A lysine on a helix of SdhE, an FAD assembly factor from Alphaproteobacteria, offers a binder two kinds of chemistry: a greasy stalk and a charged tip. Our starting nanobody meets it with both CDR1 and CDR2. All structures here are computed, and each verdict on binding comes from assessing a modelled interface, with nothing measured.

Target sequence: MTEPIELKRKRLLYRSKYCGNKEMDLILGTFAERNLETLSELQLNRYDELIRTPDLDLYDWIIGRKPVPPEFDHDVMKLLQAFKFYVERSESY

Starting nanobody: QVQLVESGGGLVQAGGSLRLSCAASGRTFIIDLVGWFRQAPGKEREFVAVVNWKGGSTDYAHSVKGRFTISRDNAKNTVYLQMNSLKPEDTAVYYCAVILDTKYGPPEVYWGQGTQVTVSS

Here is the predicted structure of the unmutated complex.
């Protein structure tokens, strides 16, 4: 039985806000609040796979400290890497 | 595995109220979300409401917001849908669904058998 897209969005939104690491909660939570409503189901599945990876690896891929594994180097990863949450929140640095 | 039993459906006049229950049993420790859906004859199944099992956050379809309230009782492994100000348009079979989720595994989805709600004018 296929997971309904509405439950998938709610699950991913909650998971993004409460993934257990404050910095990752902020990054993923803000991304999810602004983007999950507009992602296609394929993109939601790609996001789901990404947030199931260990937080330290995911963070390092997003900020460019480690190379992204080929299986995750897709459009959703590029959206996360380009997401301006730090620029908008940190403009006054 | 998780088994789900819905109850509380029935016939009610417009403006009335009903409370649906969804009792879960089995591997309930890993429940992530519980939601309610409904399906009227000849229509696609429609999202109604969802609650996050551990955090308690909720969300609603626009058409029921303000009239329906989802809640949970984790001690009884039960989710409720309080439906107030019922309209004939709310007539449908109501299904609960659970999402079982772990950090590394794919989500598992389980559905109840459904309970009929009929709202007469």
């Amino acid at each position: 039985m296929t997971e309904p897209i509405e439950l998938k969005r709610k699950r991913l939104l909650y998971r993004s806000k409460y993934c257990g690491n404050k910095e990752m909660d902020l990054i993923l939570g803000t991304f999810a609040e602004r983007n999950l409503e507009t992602l296609s189901e394929l993109q939601l599945n790609r996001y789901d796979e990404l947030i199931r990876t260990p937080d330290l690896d995911l963070y390092d891929w997003i900020i460019g400290r480690k190379p992204v594994p080929p299986e995750f180097d897709h459009d959703v990863m590029k959206l996360l890497q380009a997401f301006k949450f730090y620029v908008e929140r940190s403009e006054s640095y | 595995q998780v088994q789900l039993v819905e109850s509380g459906g029935g016939l009610v006049q417009a403006g009335g109220s009903l409370r649906l229950s969804c009792a879960a049993s089995g591997r309930t420790f890993i429940i992530d979300l519980v939601g309610w859906f409904r399906q009227a004859p000849g229509k696609e199944r429609e999202f109604v409401a969802v609650v996050n099992w551990k955090g308690g956050s909720t969300d609603y379809a626009h058409s029921v917001k303000g009239r329906f309230t989802i809640s949970r009782d984790n001690a009884k492994n039960t989710v409720y849908l309080q439906m107030n100000s019922l309209k004939p348009e709310d007539t449908a079979v109501y299904y609960c669904a659970v999402i079982l989720d772990t950090k590394y595994g794919p989500p598992e989805v389980y559905w109840g058998q459904g309970t009929q709600v009929t709202v007469s004018s």

Numbering runs sequentially along each chain, without an antibody scheme, making that lysine K10. Nearby on the target are hydrophobic L7 and the arginines R11, R15 and R52. Each design is built on the best so far, the incumbent, and compared with it.

## Design 1: G105D

G105, in the nanobody's CDR3, hydrogen bonds through its backbone to target R52. Swapping it for aspartate leaves predicted binding about the same, so the incumbent stays. D105 only grazes R52, and the opposite charges apparently never get placed well enough to pair.

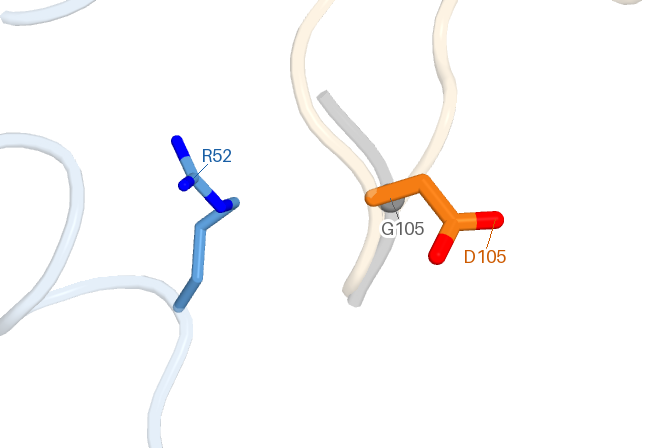
G105D beside target R52, with the old residue in gray, the new one in orange and the target in blue. In every panel, a dashed line is a polar contact in that particular model; the description keeps to bonds found in a majority of the models.

## Design 2: I99F

CDR3's I99 rests against target E3 and L7. Phenylalanine here is predicted to weaken binding, and isoleucine is retained. The new complex cannot be modelled reliably, but the ring may be too bulky for the space beside L7.

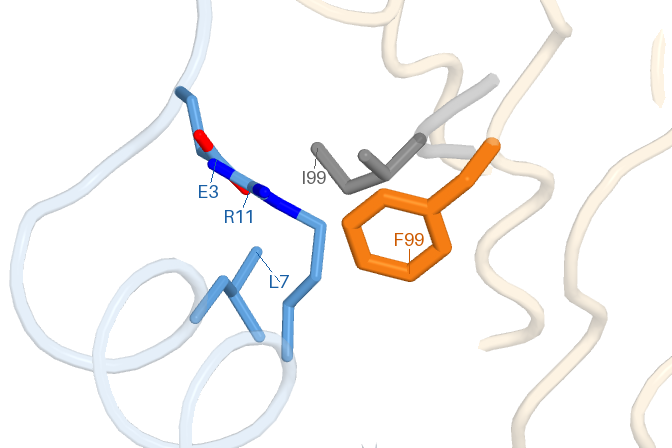
I99F with target E3, L7 and R11.

## Design 3: T58S

This swap removes a methyl group from CDR2's T58, whose backbone hydrogen bonds to target K10. It is predicted to strengthen binding and becomes the incumbent. S58 makes only glancing contact with K10, so the contacts don't explain the gain.

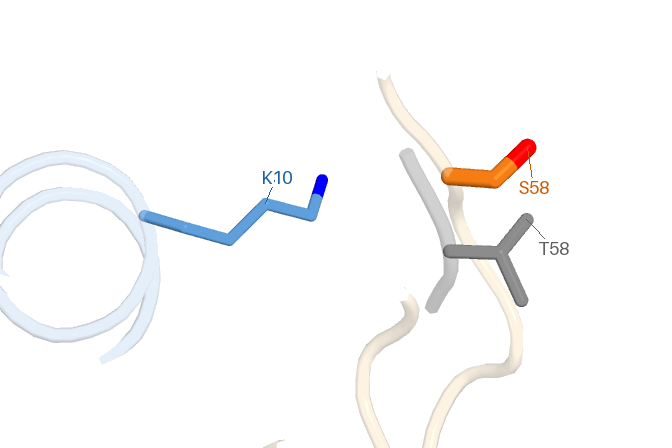
T58S next to target K10.

## Design 4: D101N

D101 in CDR3 forms a salt bridge with target R15, and asparagine keeps its shape while removing its charge. Predicted binding weakens, and the swap is dropped. No dependable model emerges. Perhaps the amide gives up the ionic attraction without fitting well enough to replace it.

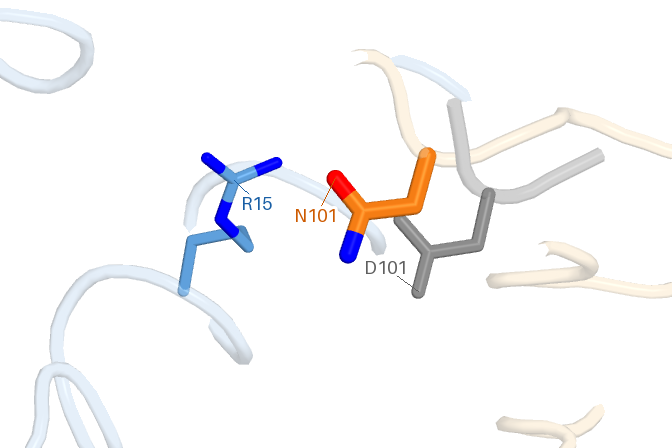
D101N near target R15.

## Design 5: S57E

Glutamate replaces S57, a CDR2 residue that hydrogen bonds to target K10. The prediction is essentially unchanged, and serine stays. E57 forms salt bridges with target K10 and K17, but at an exposed site these may only repay the cost of pulling the charges from water.

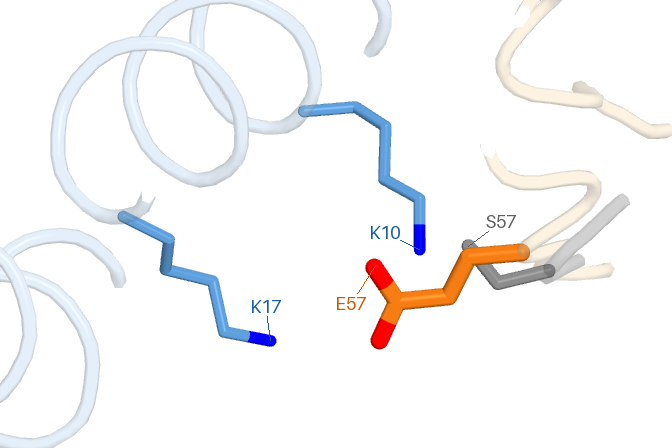
S57E with target K10 and K17.

## Design 6: G105N/P107H

In CDR3, the backbone of G105 bonds to target R52, while P107 lies against target E3 and R11. Changing them to asparagine and histidine is predicted to weaken binding sharply, and neither is kept. The nanobody's placement becomes uncertain. Glycine and proline both shape loops, so either loss could be responsible.

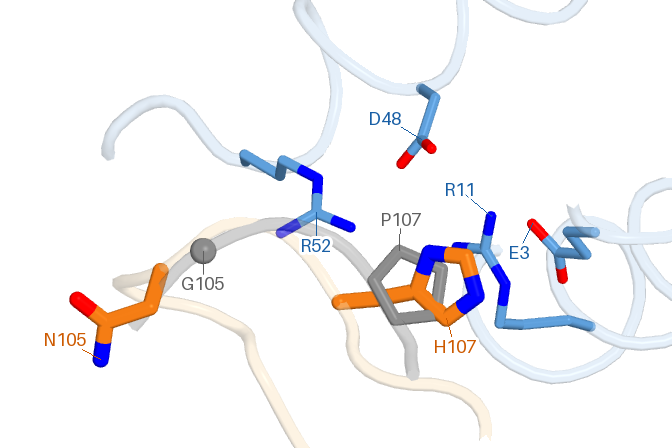
G105N/P107H among target E3, R11, D48 and R52.

## Design 7: L33E

CDR1's L33 nestles among target L7, K10 and R11. With glutamate there, binding is predicted to weaken, so the incumbent stands. There is no trustworthy structure to inspect. Despite the positive charges nearby, this position probably faces hydrocarbon: the leucine and the stalks of the basic residues.

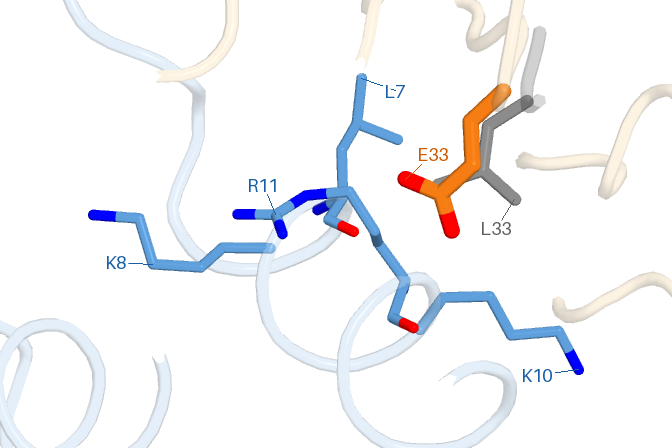
L33E with target L7, K8, K10 and R11.

## Design 8: G105D

Aspartate again replaces CDR3's G105, the backbone partner of target R52, now with T58S present. Predicted binding holds level, and the swap is not adopted. As before, D105 scarcely reaches the arginine, which suggests its charge contributes little.

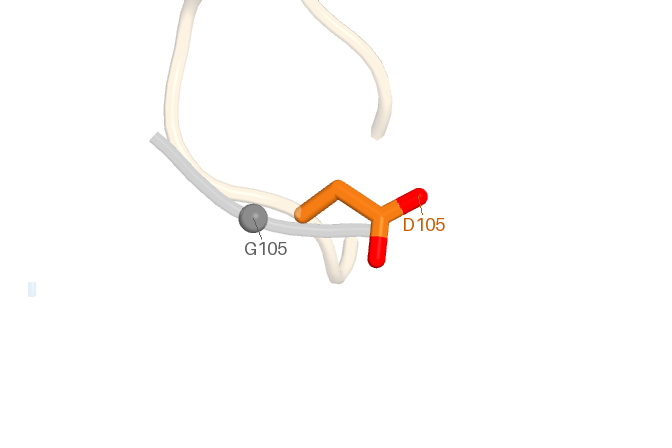
G105D in close-up, with no target residue near enough to draw.

## Design 9: D101S

Serine shortens and neutralizes CDR3's D101, the salt bridge partner of target R15. The swap is predicted to strengthen binding, giving a new incumbent.

S101 hydrogen bonds to R15 through both backbone and side chain. Elsewhere on the nanobody, D32 settles against target R11, K103 gains a salt bridge to target D55, and Y104 meets target R52, while G105 loses its bond to that arginine. Since asparagine was also neutral, the benefit likely comes from serine's small size and hydrogen bonding geometry.

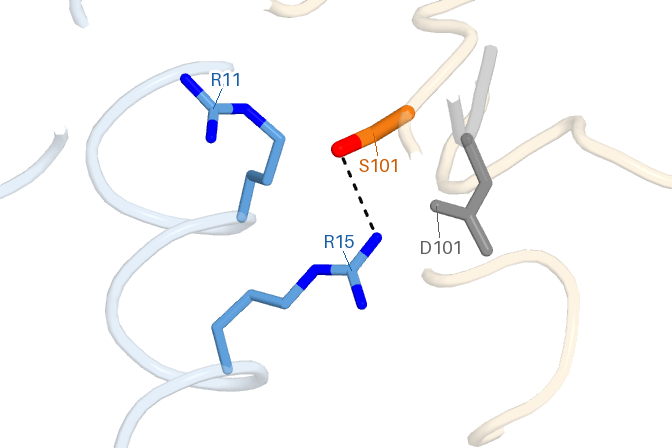
D101S with target R11 and R15.

## Design 10: G55Y

The nanobody's G55, in CDR2, just brushes target Y14. A tyrosine in its place is predicted to weaken binding and is set aside. The ring does reach target Y18, but nanobody D32 loses a salt bridge to target R15, S101 its backbone bond to the same arginine, and S57 its hydrogen bond to target K10. Accommodating the ring seems to shift the wider interface.

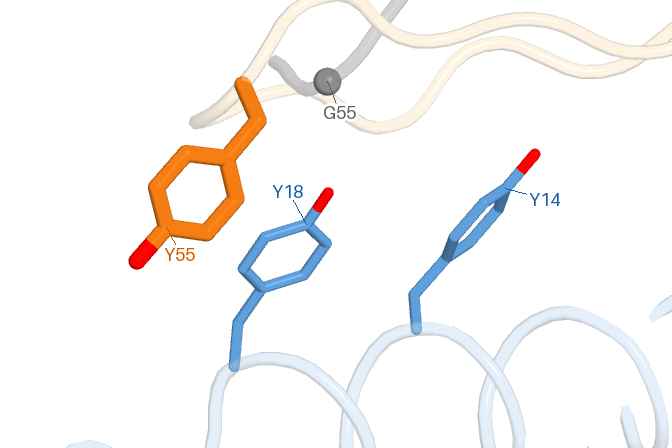
G55Y with target Y14 and Y18.

## Design 11: K103D/V109H

CDR3's K103 pairs with target D55, and V109 leans on target E3. Aspartate and histidine at these positions bring a large drop in predicted binding, so the incumbent remains. The modelling finds no convincing arrangement. Charge reversal could repel D55 and histidine could crowd E3, but the effects cannot be separated.

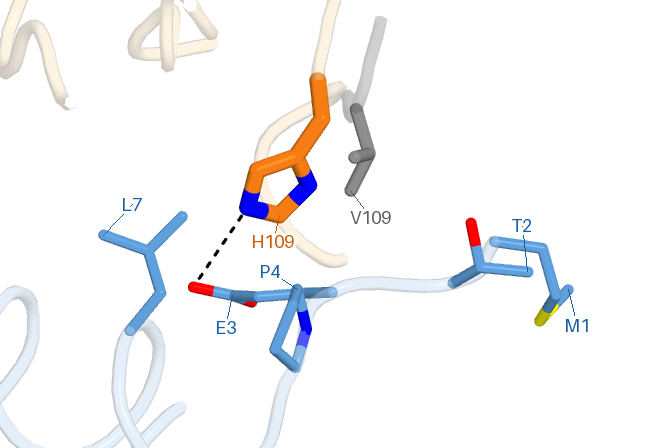
V109H with target M1, T2, E3, P4 and L7.

## Design 12: S101W

Tryptophan takes the place of CDR3's S101, which hydrogen bonds to target R15. Modelled binding weakens, and serine is kept. W101 lies against R15 without those bonds. Nanobody G105 regains its bond to target R52, but D32 and D59 lose their packing against target R11 and K10, and K103 loses its bridge to target D55. A large ring here probably displaces the loop.

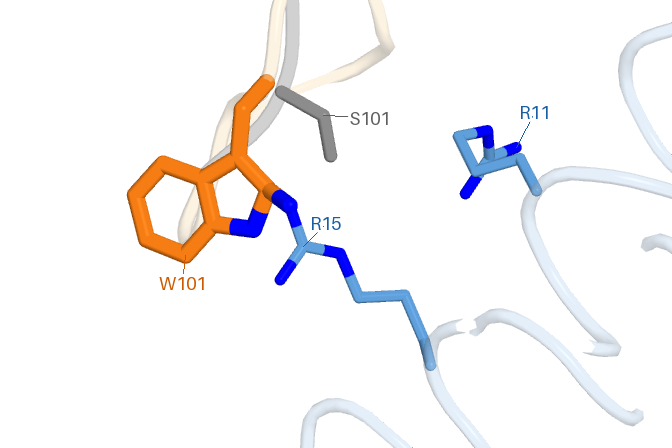
S101W beside target R11 and R15.

## Design 13: D59T/P106I

D59 in CDR2 sits against target K10 and forms a salt bridge with it, while P106 in CDR3 skims target R52. Threonine and isoleucine together are predicted to weaken binding and are discarded. Each makes only marginal contact with the same partner. The missing salt bridge is a plausible cause, though losing the proline may matter too.

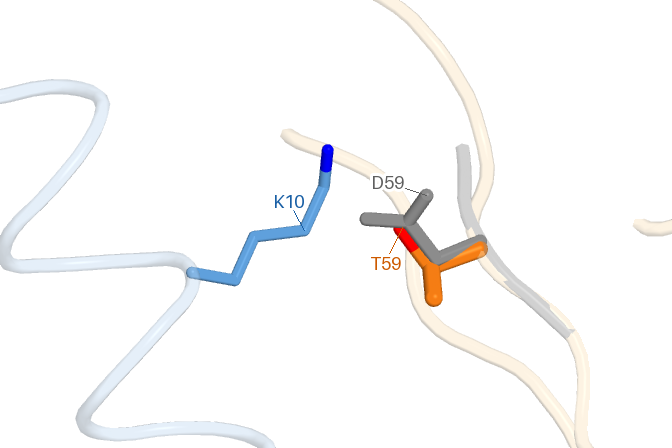
D59T next to target K10.

## Design 14: L33Y/V109N

Tyrosine replaces CDR1's L33, which contacts target L7, K10 and R11, and asparagine replaces CDR3's V109, beside target E3. Binding is predicted to be much weaker, so the incumbent carries on. With no reliable complex, crowding at 33 and poorer packing at 109 both remain guesses.

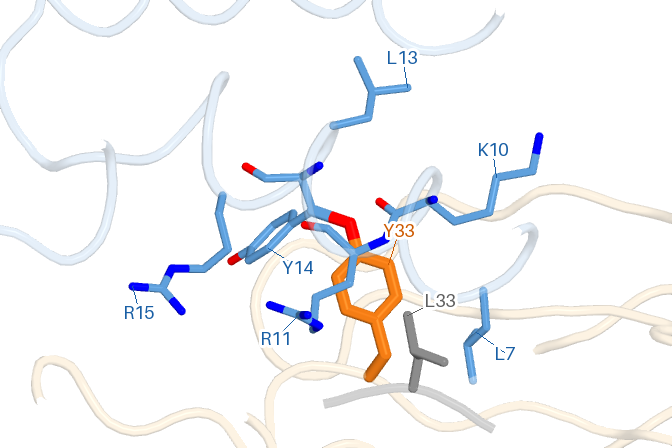
L33Y amid target L7, K10, R11, L13, Y14 and R15.

## Design 15: G35R

G35, at the end of CDR1, lightly touches target L7. Arginine here is predicted to weaken binding severely, and glycine stays. The variant cannot be placed with confidence. Most likely a long, charged side chain has no room where the target's helix lies across the nanobody.

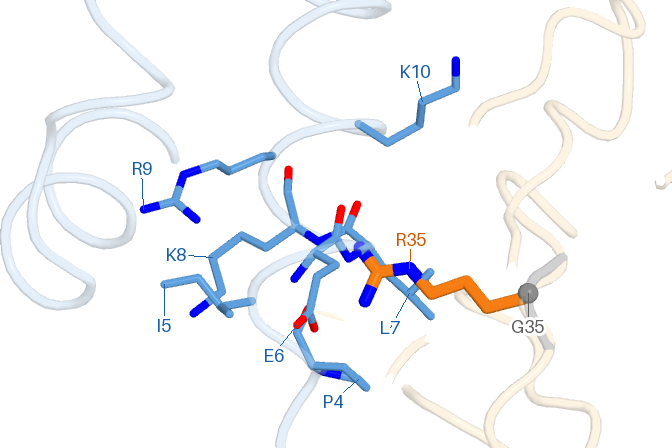
G35R laid onto the earlier design's pose, with target P4, I5, E6, L7, K8, R9 and K10.

## Design 16: L33V

Valine trims a carbon from CDR1's L33, in its niche among target L7, K10 and R11. Predicted binding strengthens, and this design takes over as incumbent. V33 keeps the same partners, and nanobody N52 gains a hydrogen bond to the backbone of target K10. A smaller side chain that is still hydrophobic may let the helix sit closer.

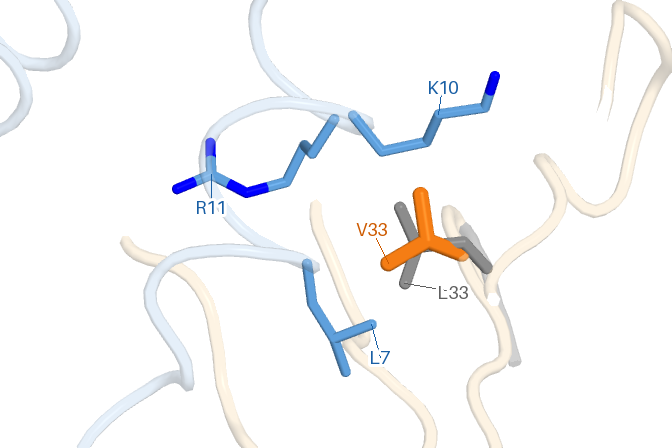
L33V with target L7, K10 and R11.

## Design 17: S57V/S58Q

CDR2's S57 now hydrogen bonds to target K10 through both backbone and side chain, while S58 hardly contacts it. Swapping in valine and glutamine is predicted to weaken binding greatly, and both serines stay. V57 merely rests against K10, Q58 remains peripheral, and nanobody D59 loses its salt bridge to the lysine. Disruption of this polar network is the likely cause, though neither swap is tested alone.

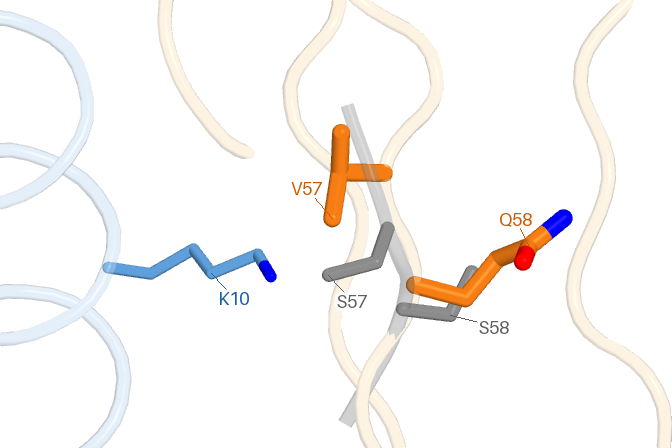
S57V/S58Q around target K10.

## Design 18: I99V/G105D

In CDR3, I99 contacts target E3 and L7, and G105 now only grazes target R52. Valine and aspartate together are predicted to strengthen binding, and both are kept.

V99 holds the same partners, and D105 stays at the fringe. Nanobody K54 now meets target Y14, K103 bonds to the backbone of target T53, and P106 replaces Y104 against target R52, while P107 loses its packing on target E3. G105D alone made no difference earlier, which hints that the smaller valine lets the loop resettle, but neither swap is isolated in this background.

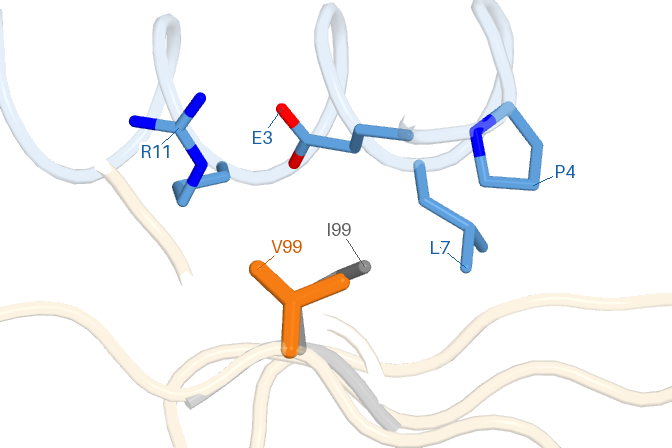
I99V with target E3, P4, L7 and R11.

## What this target wants

The best design overall carries L33V/T58S/I99V/D101S/G105D. Its interface is modelled with confidence, and it is predicted to bind far more strongly than the starting nanobody.

Final sequence: QVQLVESGGGLVQAGGSLRLSCAASGRTFIIDVVGWFRQAPGKEREFVAVVNWKGGSSDYAHSVKGRFTISRDNAKNTVYLQMNSLKPEDTAVYYCAVVLSTKYDPPEVYWGQGTQVTVSS

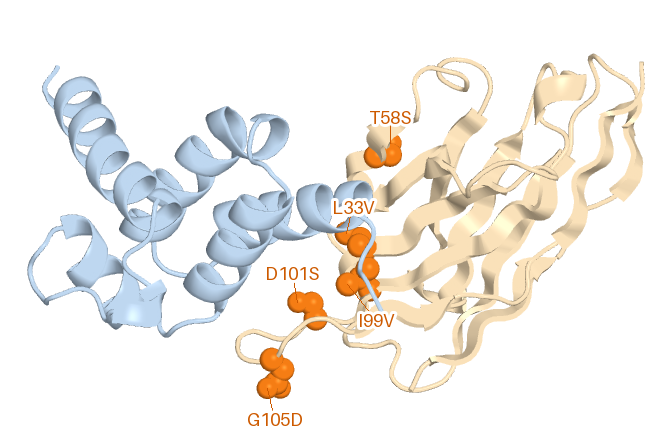
The whole final complex, with the target in pale blue, the nanobody in pale orange and the side chains that differ from the start as orange spheres.

The predictions favor compact hydrophobic side chains around target L7: valine at nanobody positions 33 and 99, with glycine left at 35 and V50 alongside. Framework residues F37, F47 and W111, together with CDR3's V109, cover the target's N-terminal stretch.

Around that core, they favor well-placed polar groups. Nanobody N52, S57 and D59 hold target K10, while a small serine at 101 and the acidic D32 engage target R15. Nanobody K103 supplies a positive charge opposite target D55, and the prolines at 106 and 107 rest against target R52 and R11.

The predictions argue against bulky residues at nanobody positions 35, 55, 99 and 101, against an acid at 33, and against disturbing the network around target K10. Although the site is rich in lysine and arginine, adding an acid alone never improves predicted binding. Each gain includes trimming a side chain while keeping it hydrophobic or polar, as it was before.